The starting design is an antibody Fv modelled against a DUF952 domain-containing protein from Alphaproteobacteria.

Target sequence: MAHIFKLLRAVEWAAFEASGEFAGSPDDLRDGYIHMSTADQVEGTFVKYFAGEAGVVRVALDPQALGEALRWEPSRGGALFPHLYRALRLDEVVAATPL

Starting design: VH: EVQLVESGGGLVQPGGSLRLSCAASGFTVKKFLMNWVRQAPGKGLEWVGEIFRGNFSGTTHYAESVKGRFTISRDDSKNSLYLQMNSLKTEDTAVYYCARSHTYIPGEDDEDEPRFPWGQGTTVTVSS VL: DIVMTQTPLSLSVTPGQPASISCKSSQSLLGWEDRDSLNWVLQKPGQSPQRLIYEADFRASGVPDRFSGSGSGTDFTLKISRVEAEDVGVYYCMQSRGRLTFGQGTKLEIK

Co-folded model of the target and the binder:
């Protein structure tokens, strides 16, 4: 069973814990879905978009539990990335790991 | 087929008001980030404002030149986007376009190849 | 806001010859999953803008293969391999990494 991951900034994680819902980071809101990463992708995601940021939380999710709103869509290079087309709920979080 | 049709343009005096409409078909407006863009005569394209998809907030943002005077709204029952323009100035004279953002939505996007559909535009002339 | 700078602002091209337009952004347009949020649109005389290129190098449906886009990050190029009379108009680069902003436009004419 392979988890997928979302990286949240410290303030995003705090808000998610408080409200129970996460609608997306600013880029997710613009793009219209929550960008997520596989285990093989998550390091690249961190390096590209979160380098030098303190307090980033890696949120683990079970793709089977996310249902039909989770779609696997190709990147520019053809690799498939998981995209969630709804708000993420706190009860869907399998684990949260501070990085 | 994805289409956007703007309407409601016309001639108005400075200080007046006008409401533009953008009727959408082939997709559900509420699910997308939508924009208003304008083009003054003989000039380039200028962003006016945006409205975020309605699932989470419908938050709006505006160019500084129109902030406080223009309001973007959406009517889900009519699948339409609106631009309310108040306190109009001669500088607001332009063709106004609505445009859908670069969003892929499951089930909606299977038949939609364009990422940025544009409407045909509606002309607003602000003049004494 | 992200500033978009196009060069040249005007081109006069003999039919059948190539044309090239440059667009530079004040910030990287590289979005998630290595997608560059750079688009090219054409406004033909008397018409609304129409899509040509999205994500820097993908042609929109119905766009002839003589149009190609390239570049990444902050430097982008639109090329027309053989200009035809129907290609006359104003070309804009447009970024969608943030709130939409546009280049000044490049007017293409046939000489």
């Amino acid at each position: 069973m392979a988890h997928i991951f979302k990286l949240l900034r410290a303030v995003e994680w705090a808000a998610f814990e408080a409200s129970g819902e996460f609608a997306g980071s600013p880029d997710d809101l613009r793009d219209g879905y929550i960008h997520m990463s596989t285990a093989d992708q998550v390091e690249g995601t961190f390096v590209k978009y979160f380098a030098g940021e303190a307090g980033v939380v890696r949120v683990a999710l079970d793709p089977q539990a996310l249902g039909e709103a989770l779609r696997w869509e190709p990147s520019r290079g053809g690799a498939l990335f998981p995209h969630l087309y709804r708000a993420l709920r706190l009860d869907e979080v399998v684990a949260a790991t501070p990085l | 087929e994805v289409q956007l049709v703007e309407s409601g343009g016309g001639l108005v005096q400075p200080g007046g008001s006008l409401r533009l409409s953008c009727a959408a078909s082939g997709f559900t407006v509420k699910k997308f980030l939508m924009n208003w863009v304008r083009q003054a005569p003989g000039k380039g394209l200028e962003w006016v404002g945006e409205i975020f998809r309605g699932n989470f907030s419908g938050t709006t943002h505006y160019a500084e030149s129109v902030k406080g005077r223009f309001t973007i709204s959406r009517d889900d029952s009519k699948n339409s986007l609106y631009l309310q323009m108040n306190s109009l100035k001669t500088e607001d004279t332009a063709v106004y376009y609505c445009a859908r953002s670069h969003t892929y939505i499951p089930g909606e996007d299977d038949e939609d190849e364009p990422r940025f559909p544009w409407g045909q535009g509606t002309t607003v002339t602000v003049s004494s | 806001d992200i500033v978009m700078t196009q060069t040249p602002l005007s081109l006069s091209v003999t039919p059948g010859q190539p044309a090239s337009i440059s667009c530079k952004s004040s910030q990287s347009l590289l979005g998630w999953e290595d997608r560059d949020s750079l688009n090219w649109v054409l406004q033909k005389p008397g018409q609304s803008p129409q899509r040509l290129i999205y994500e820097a190098d993908f042609r929109a449906s119905g766009v002839p293969d003589r149009f190609s886009g390239s570049g990444s990050g902050t430097d982008f190029t639109l090329k027309i391999s053989r200009v035809e009379a129907e290609d006359v108009g104003v070309y804009y680069c447009m970024q969608s990494r943030g709130r939409l902003t546009f280049g000044q436009g490049t007017k293409l004419e046939i000489k």

Structures and binding outcomes alike are computed predictions, not measurements. Residues are numbered sequentially along each chain.

Both chains converge on target Arg30. Heavy-chain Glu50 forms a salt bridge with it, heavy-chain Leu33 and Phe52 lie against it, and light-chain Gly98 adds a backbone hydrogen bond. In the first light-chain loop, Trp32 sits among target Asp27, His35 and Tyr49, while light-chain Glu33 hydrogen-bonds to target His35 and His83. Light-chain Asp34, Asp57 and Arg97 form salt bridges with target Lys48, Arg76 and Asp27, respectively. Each round modifies the template, the best design so far.

## Round 1: Light-chain position 35

With light-chain Arg35Val, predicted affinity decreases. The arginine lies along target Ser75 and Arg76 and hydrogen-bonds to the backbone of target Pro74. Valine keeps no lasting contact, probably because it is too short to reach. A few new heavy-chain contacts do not compensate, and the template stays.

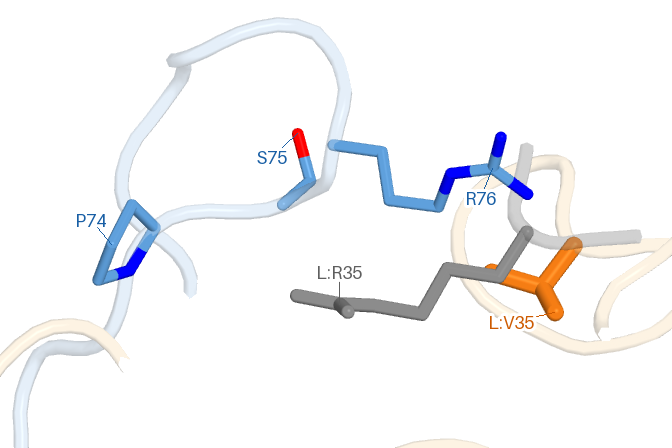
Light-chain Arg35Val beside target Pro74, Ser75 and Arg76, with the old side chain in gray, the new one in orange and target residues in blue. The close-ups each come from a single predicted structure, whose polar contacts are dashed; a bond that most other predictions lack is treated as absent in the text.

## Round 2: Heavy-chain positions 33 and 52

Heavy-chain Leu33Gln + Phe52Met ranks worse and is dropped. Methionine still covers target Leu29 and Arg30 as phenylalanine does, but glutamine only grazes the arginine that leucine rests against. An arginine's hydrocarbon stem suits nonpolar neighbours, so thinner packing may explain the result, though neither substitution is tested alone.

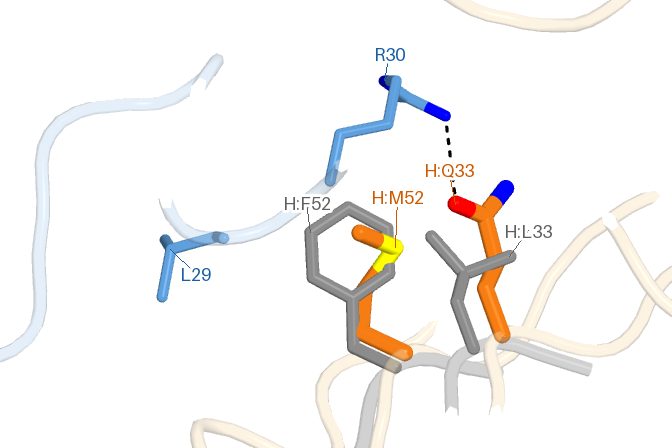
Heavy-chain Leu33Gln + Phe52Met with target Leu29 and Arg30.

## Round 3: Light-chain position 34

Light-chain Asp34Leu makes the modelled interaction weaker. Leucine cannot replace the aspartate's salt bridge to target Lys48, and it only brushes that lysine and target Tyr49 and Arg76. The design appears to give up a charge pair for very little packing, so aspartate stays.

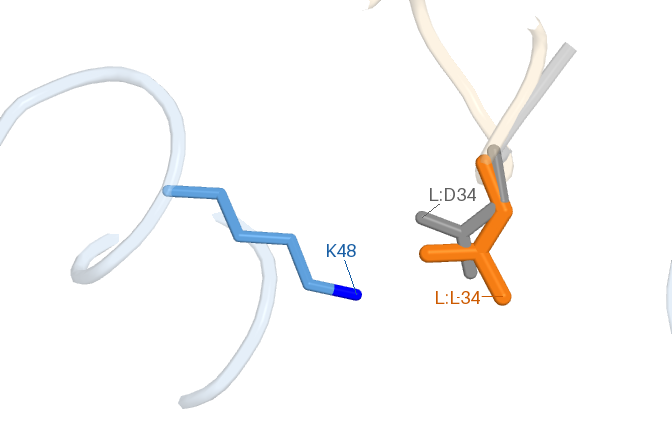
Light-chain Asp34Leu next to target Lys48.

## Round 4: Light-chain position 36

Light-chain Asp36Trp is expected to enhance affinity and enters the template. Neither side chain holds a steady contact with the target. The gains appear nearby: light-chain Leu30 now leans on target Tyr49, and light-chain Glu55 forms a salt bridge with target Arg76. The effect is probably indirect, perhaps through how the surrounding loops settle.

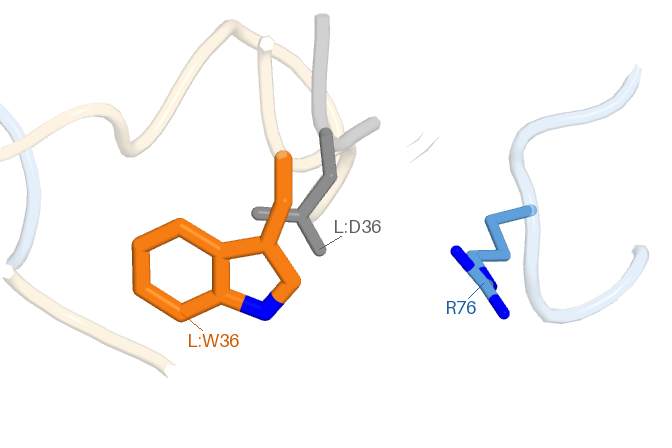
Light-chain Asp36Trp, shown with target Arg76.

## Round 5: One substitution in each chain

Predicted binding is reduced by heavy-chain His102Asn + light-chain Glu33Asp, and the template is unchanged. Heavy-chain position 102 has no stable target contact in either form. At light-chain position 33, aspartate keeps the hydrogen bond to target His83 but loses those to target His35 and Tyr49. Being one carbon shorter, it plausibly cannot span both histidines, although the paired change leaves the cause open.

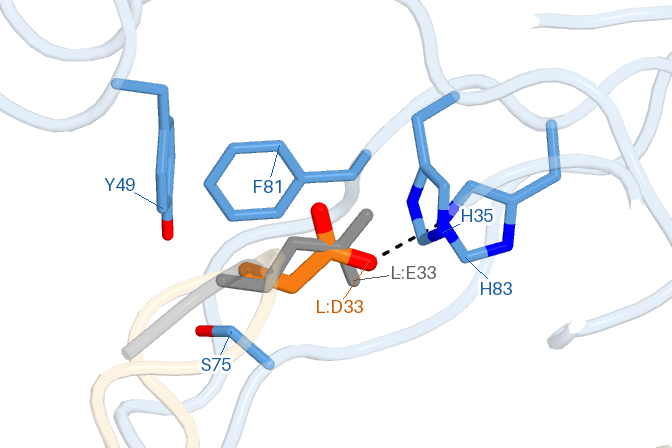
Light-chain Glu33Asp among target His35, Tyr49, Ser75, Phe81 and His83.

## Round 6: Substitutions across four loops

Heavy-chain Leu33Phe + Phe56Arg + Pro106Asp, together with light-chain Gly98Tyr, ranks far worse and is discarded. In the template, heavy-chain Phe56 covers target Ala23, Leu29, Gly32, Tyr33, Tyr85 and Arg86, a patch that arginine leaves entirely. Light-chain Tyr98 also lacks the glycine's backbone hydrogen bond to target Arg30.

Heavy-chain Phe33 still meets that arginine, and heavy-chain position 106 remains peripheral. The lost patch and hydrogen bond are the likeliest causes, but their shares cannot be separated.

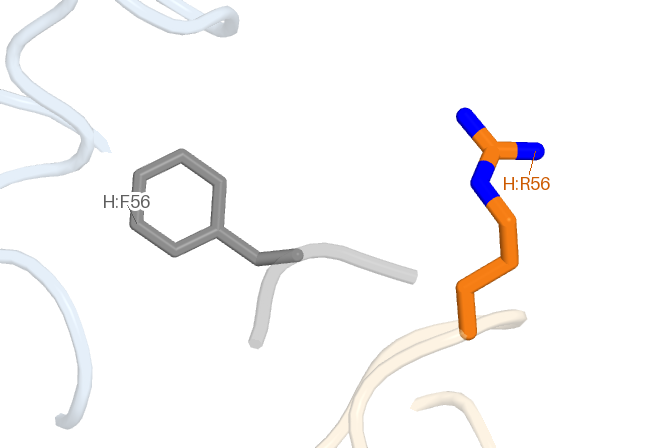
Heavy-chain Phe56Arg, with the old binder overlaid on the new pose and no target residue near enough to draw.

## Round 7: A ring at light-chain position 35

Light-chain Arg35Phe leaves predicted binding essentially unchanged, so the template keeps arginine. The ring loses the hydrogen bond to target Pro74 but preserves the packing against target Ser75 and Arg76. Target Arg76 meanwhile trades its salt bridge with light-chain Glu55 for a backbone hydrogen bond with light-chain Glu33. Set beside the valine result, this suggests that reach matters more here than positive charge.

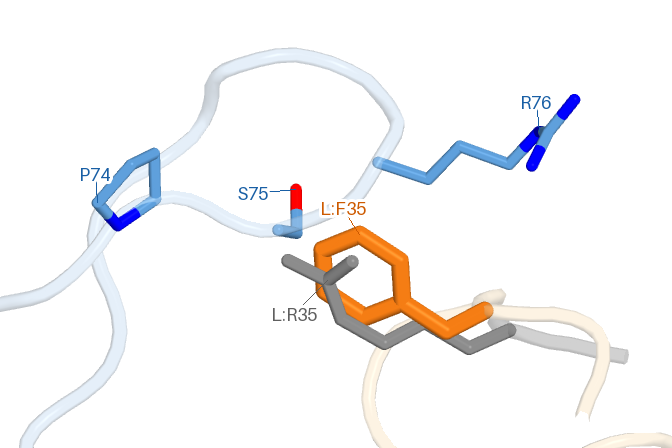
Light-chain Arg35Phe alongside target Pro74, Ser75 and Arg76.

## Round 8: Two charges in the heavy chain

Predicted affinity increases with heavy-chain Asn55Asp + Pro106Arg, and both join the template. Heavy-chain position 55 makes no steady target contact before or after. The proline skims target Pro74, whereas the new arginine sits near target Arg71, a pairing that would normally repel. Heavy-chain Tyr104 does gain packing against target Glu73, but the contacts do not clearly explain the improvement.

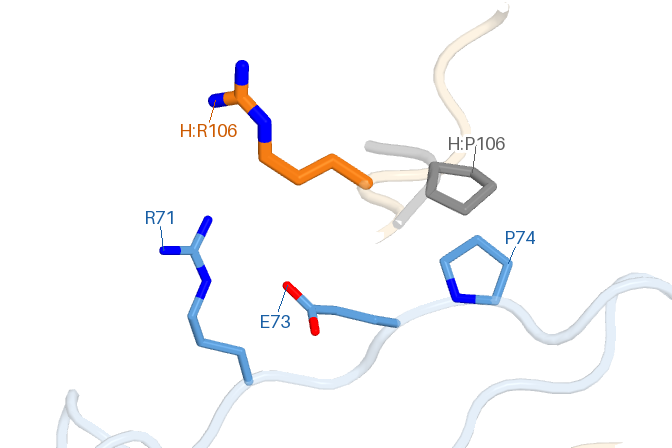
Heavy-chain Pro106Arg with target Arg71, Glu73 and Pro74.

## Round 9: Replacing two aromatic residues

The modelled interaction gets weaker with heavy-chain Phe56Leu + light-chain Trp32Glu, and the pair is set aside. Leucine retains much of the phenylalanine's patch but lets go of target Ala23 and Tyr85. Glutamate gives up the tryptophan's packing against target Thr45, Tyr49 and Phe50. It also replaces a hydrogen bond to target Asp27 with a nearby negative charge, so repulsion may add to the cost of lost packing.

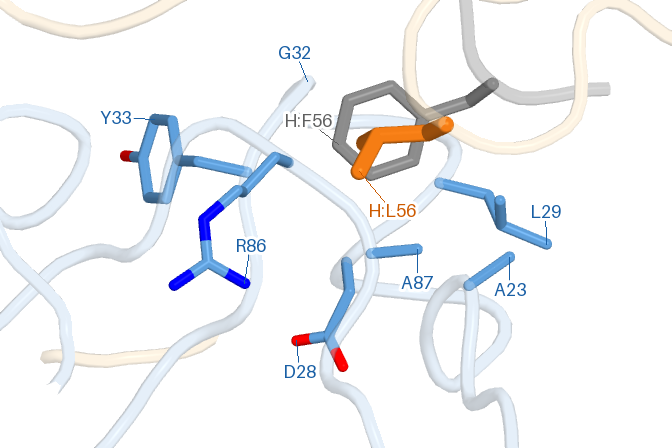
Heavy-chain Phe56Leu and the target patch that includes Ala23, Leu29, Gly32, Tyr33 and Arg86.

## Round 10: Four polar side chains

Heavy-chain Tyr104Asn combined with light-chain Trp32Arg + Arg97Lys + Gly98Gln ranks about the same, and the template stands. Light-chain Arg32 covers less of the target than tryptophan and lies near target Lys6, but it forms salt bridges with target Asp27 and Asp28.

Light-chain Lys97 exchanges the salt bridge to target Asp27 for a backbone hydrogen bond to target Arg30, while light-chain Gln98 keeps the glycine's backbone bond. Heavy-chain Asn104 loses most of the tyrosine's packing. Gains and losses may simply cancel.

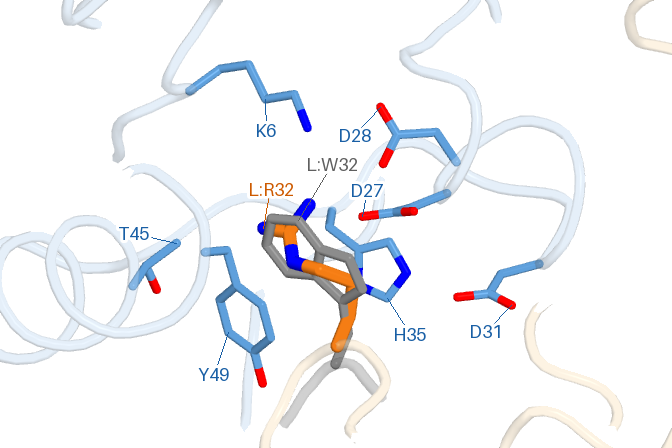
Light-chain Trp32Arg among target residues including Lys6, Asp27, Asp28, His35 and Tyr49.

## Round 11: Heavy-chain positions 50 and 104

Heavy-chain Glu50Tyr + Tyr104Phe is expected to reduce affinity sharply and is not kept. Tyrosine at heavy-chain position 50 hardly reaches target Arg30, and the salt bridge is gone. That arginine also loses its hydrogen bond with light-chain Gly98 and now lies near the positive light-chain Arg97.

Heavy-chain Phe104 holds on to target Tyr33 but not Glu73. The disruption around target Arg30 looks like the larger cost, though this round does not isolate it.

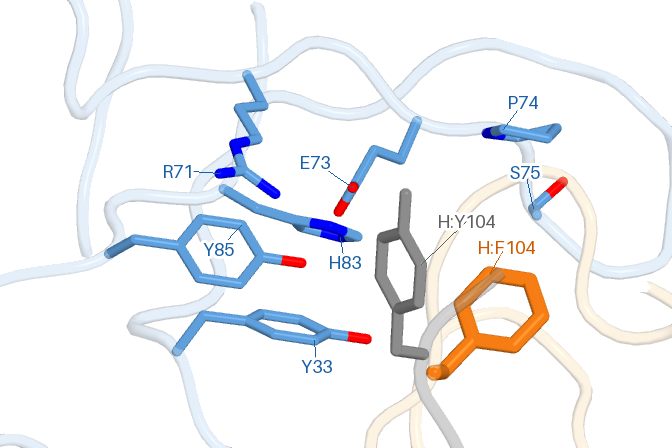
Heavy-chain Tyr104Phe with target residues including Tyr33, Glu73, Pro74 and His83.

## Round 12: Earlier substitutions recombined

With heavy-chain Phe56Leu + His102Asn and light-chain Trp32Arg + Arg35Phe, predicted binding is improved, and all four are carried forward. Light-chain Arg32 replaces the hydrogen bond to target Asp27 with a salt bridge while staying against target His35 and Tyr49. Light-chain Phe35 trades a hydrogen bond to target Pro74 for packing along target Ser75 and Arg76, and light-chain Glu33 gains a backbone bond to the latter.

Heavy-chain Leu56 covers a smaller patch of target Ala23, Gly32 and Arg86, and heavy-chain Asn102 just grazes target Asp31. Each substitution has already appeared in a neutral or worse round, which suggests that its value depends on what accompanies it.

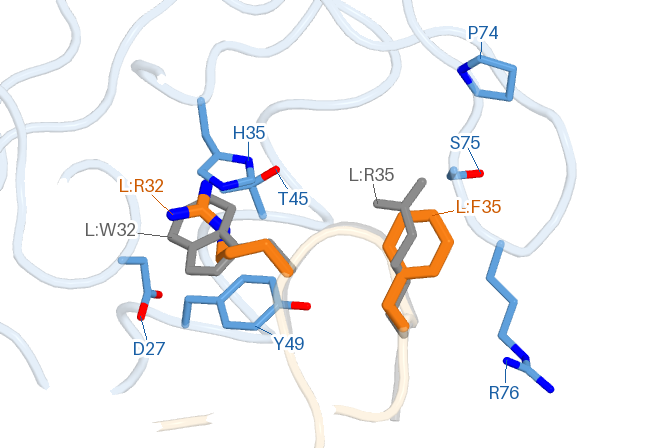
Light-chain Trp32Arg + Arg35Phe with target residues including Asp27, His35, Tyr49, Ser75 and Arg76.

## Round 13: Heavy-chain 104 and light-chain 33

Predicted affinity decreases steeply with heavy-chain Tyr104His + light-chain Glu33Arg, so the template is retained. Heavy-chain Tyr104 by now rests against target Tyr33, Glu73, Pro74 and His83 and hydrogen-bonds to the proline's backbone. Histidine sustains none of this.

Light-chain Arg33 finds a hydrogen bond to target Tyr33 but forfeits those to target His35, His83 and Tyr49. Both substitutions strip contacts from the region around target His83, which may explain the size of the drop.

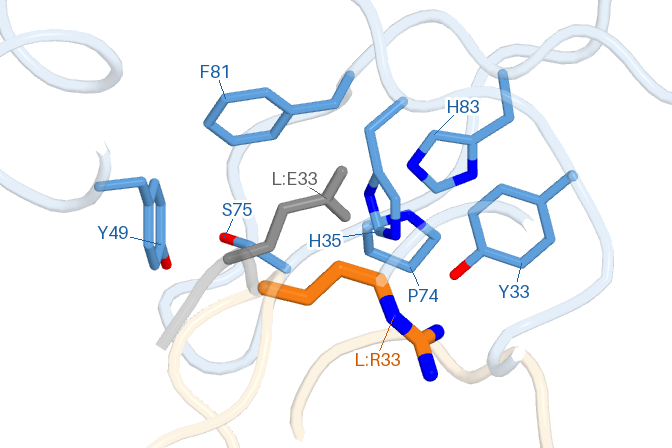
Light-chain Glu33Arg among target residues including Tyr33, His35, Tyr49 and His83.

## Round 14: Four light-chain positions

Light-chain Arg32Trp + Asp34Gly + Phe35Arg + Arg97Lys ranks far worse and is rejected. Tryptophan recovers its broad packing and hydrogen bond, but with light-chain Arg32 and Arg97 both replaced, target Asp27 loses two salt bridges. Glycine removes another, to target Lys48.

Light-chain Arg35 pairs with target Asp31 instead of covering Ser75 and Arg76, and heavy-chain Tyr104 loses its hydrogen bond to target Pro74. The net loss of charge pairs is a plausible cause.

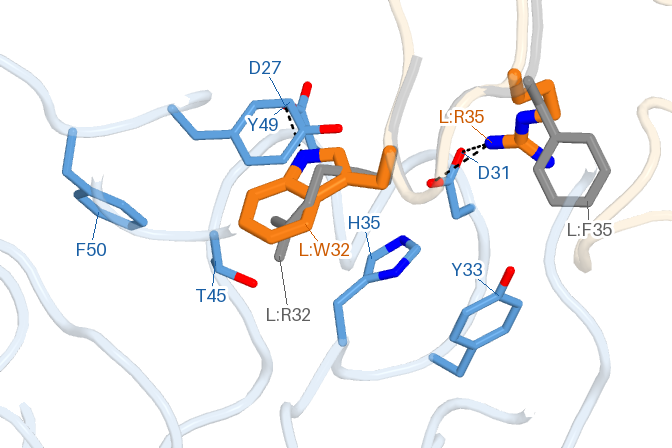
Light-chain Arg32Trp + Phe35Arg with target residues including Asp27, Asp31, His35 and Tyr49.

## Round 15: Heavy-chain 102 and the first light-chain loop

Heavy-chain Asn102His with light-chain Arg32Trp + Glu33Asp + Phe35Arg makes the modelled interaction much weaker, and none is adopted. Light-chain Asp33 again misses the hydrogen bonds to target His35 and Tyr49. Tryptophan gives up a salt bridge to target Asp27, and light-chain Arg35 bonds to target Pro74 but lacks the ring's packing.

Heavy-chain position 102 stays marginal, while heavy-chain Tyr104 loses its bond to target Pro74 and its contact with target His83. As in round 14, changes in this light-chain loop seem to affect the heavy chain too.

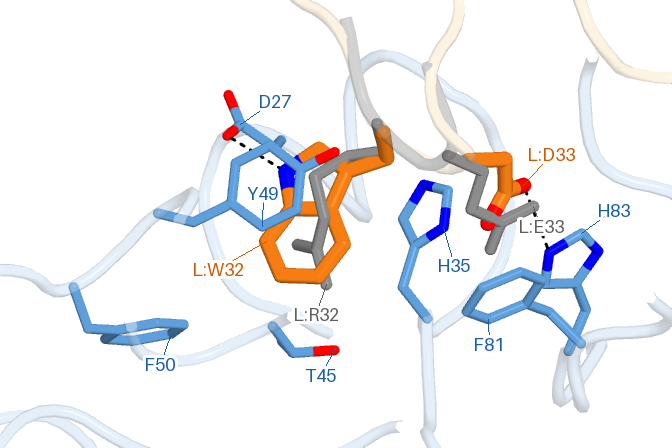
Light-chain Arg32Trp + Glu33Asp with target residues including Asp27, His35, Tyr49, Phe81 and His83.

## What the predictions favor

The best design is the template from round 12, which ranks far better than the start and has a confidently predicted interface. It carries heavy-chain Asn55Asp + Phe56Leu + His102Asn + Pro106Arg and light-chain Trp32Arg + Arg35Phe + Asp36Trp.

Final design: VH: EVQLVESGGGLVQPGGSLRLSCAASGFTVKKFLMNWVRQAPGKGLEWVGEIFRGDLSGTTHYAESVKGRFTISRDDSKNSLYLQMNSLKTEDTAVYYCARSNTYIRGEDDEDEPRFPWGQGTTVTVSS VL: DIVMTQTPLSLSVTPGQPASISCKSSQSLLGREDFWSLNWVLQKPGQSPQRLIYEADFRASGVPDRFSGSGSGTDFTLKISRVEAEDVGVYYCMQSRGRLTFGQGTKLEIK

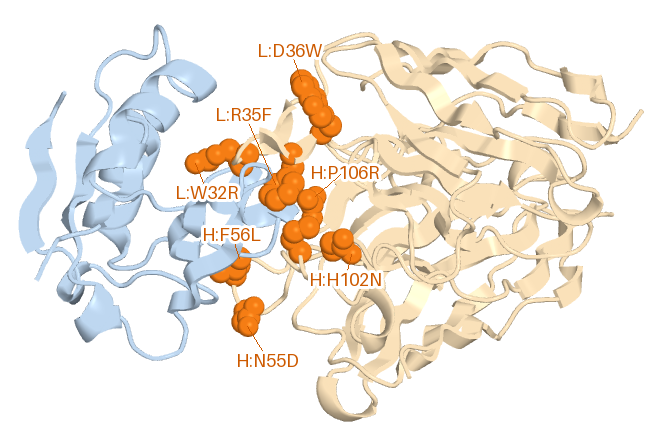
The whole final complex, with the target in pale blue, the binder in pale orange and side chains that differ from the start as orange spheres.

The predictions favor a binder that matches this target's exposed charges: heavy-chain Glu50 for target Arg30, light-chain Asp34 for target Lys48, and light-chain Arg32 and Arg97 for target Asp27. At light-chain position 33 they favor glutamate, which reaches both target His35 and His83.

Around these polar contacts, the models prefer nonpolar heavy-chain Leu33 and Phe52 beside target Arg30, leucine or phenylalanine at heavy-chain 56, and tyrosine at heavy-chain 104. Light-chain 35 suits a large side chain such as phenylalanine or arginine. Light-chain Trp36 and the heavy-chain Asp55 and Arg106 pair are also favored, apparently for indirect reasons.

Many of these preferences come from combined substitutions and remain inferences. On that evidence, the changes to avoid are removing or shortening the interface acids, placing a negative charge beside target Asp27, putting a small side chain at light-chain 35, and replacing the heavy chain's nonpolar contacts with polar or charged ones.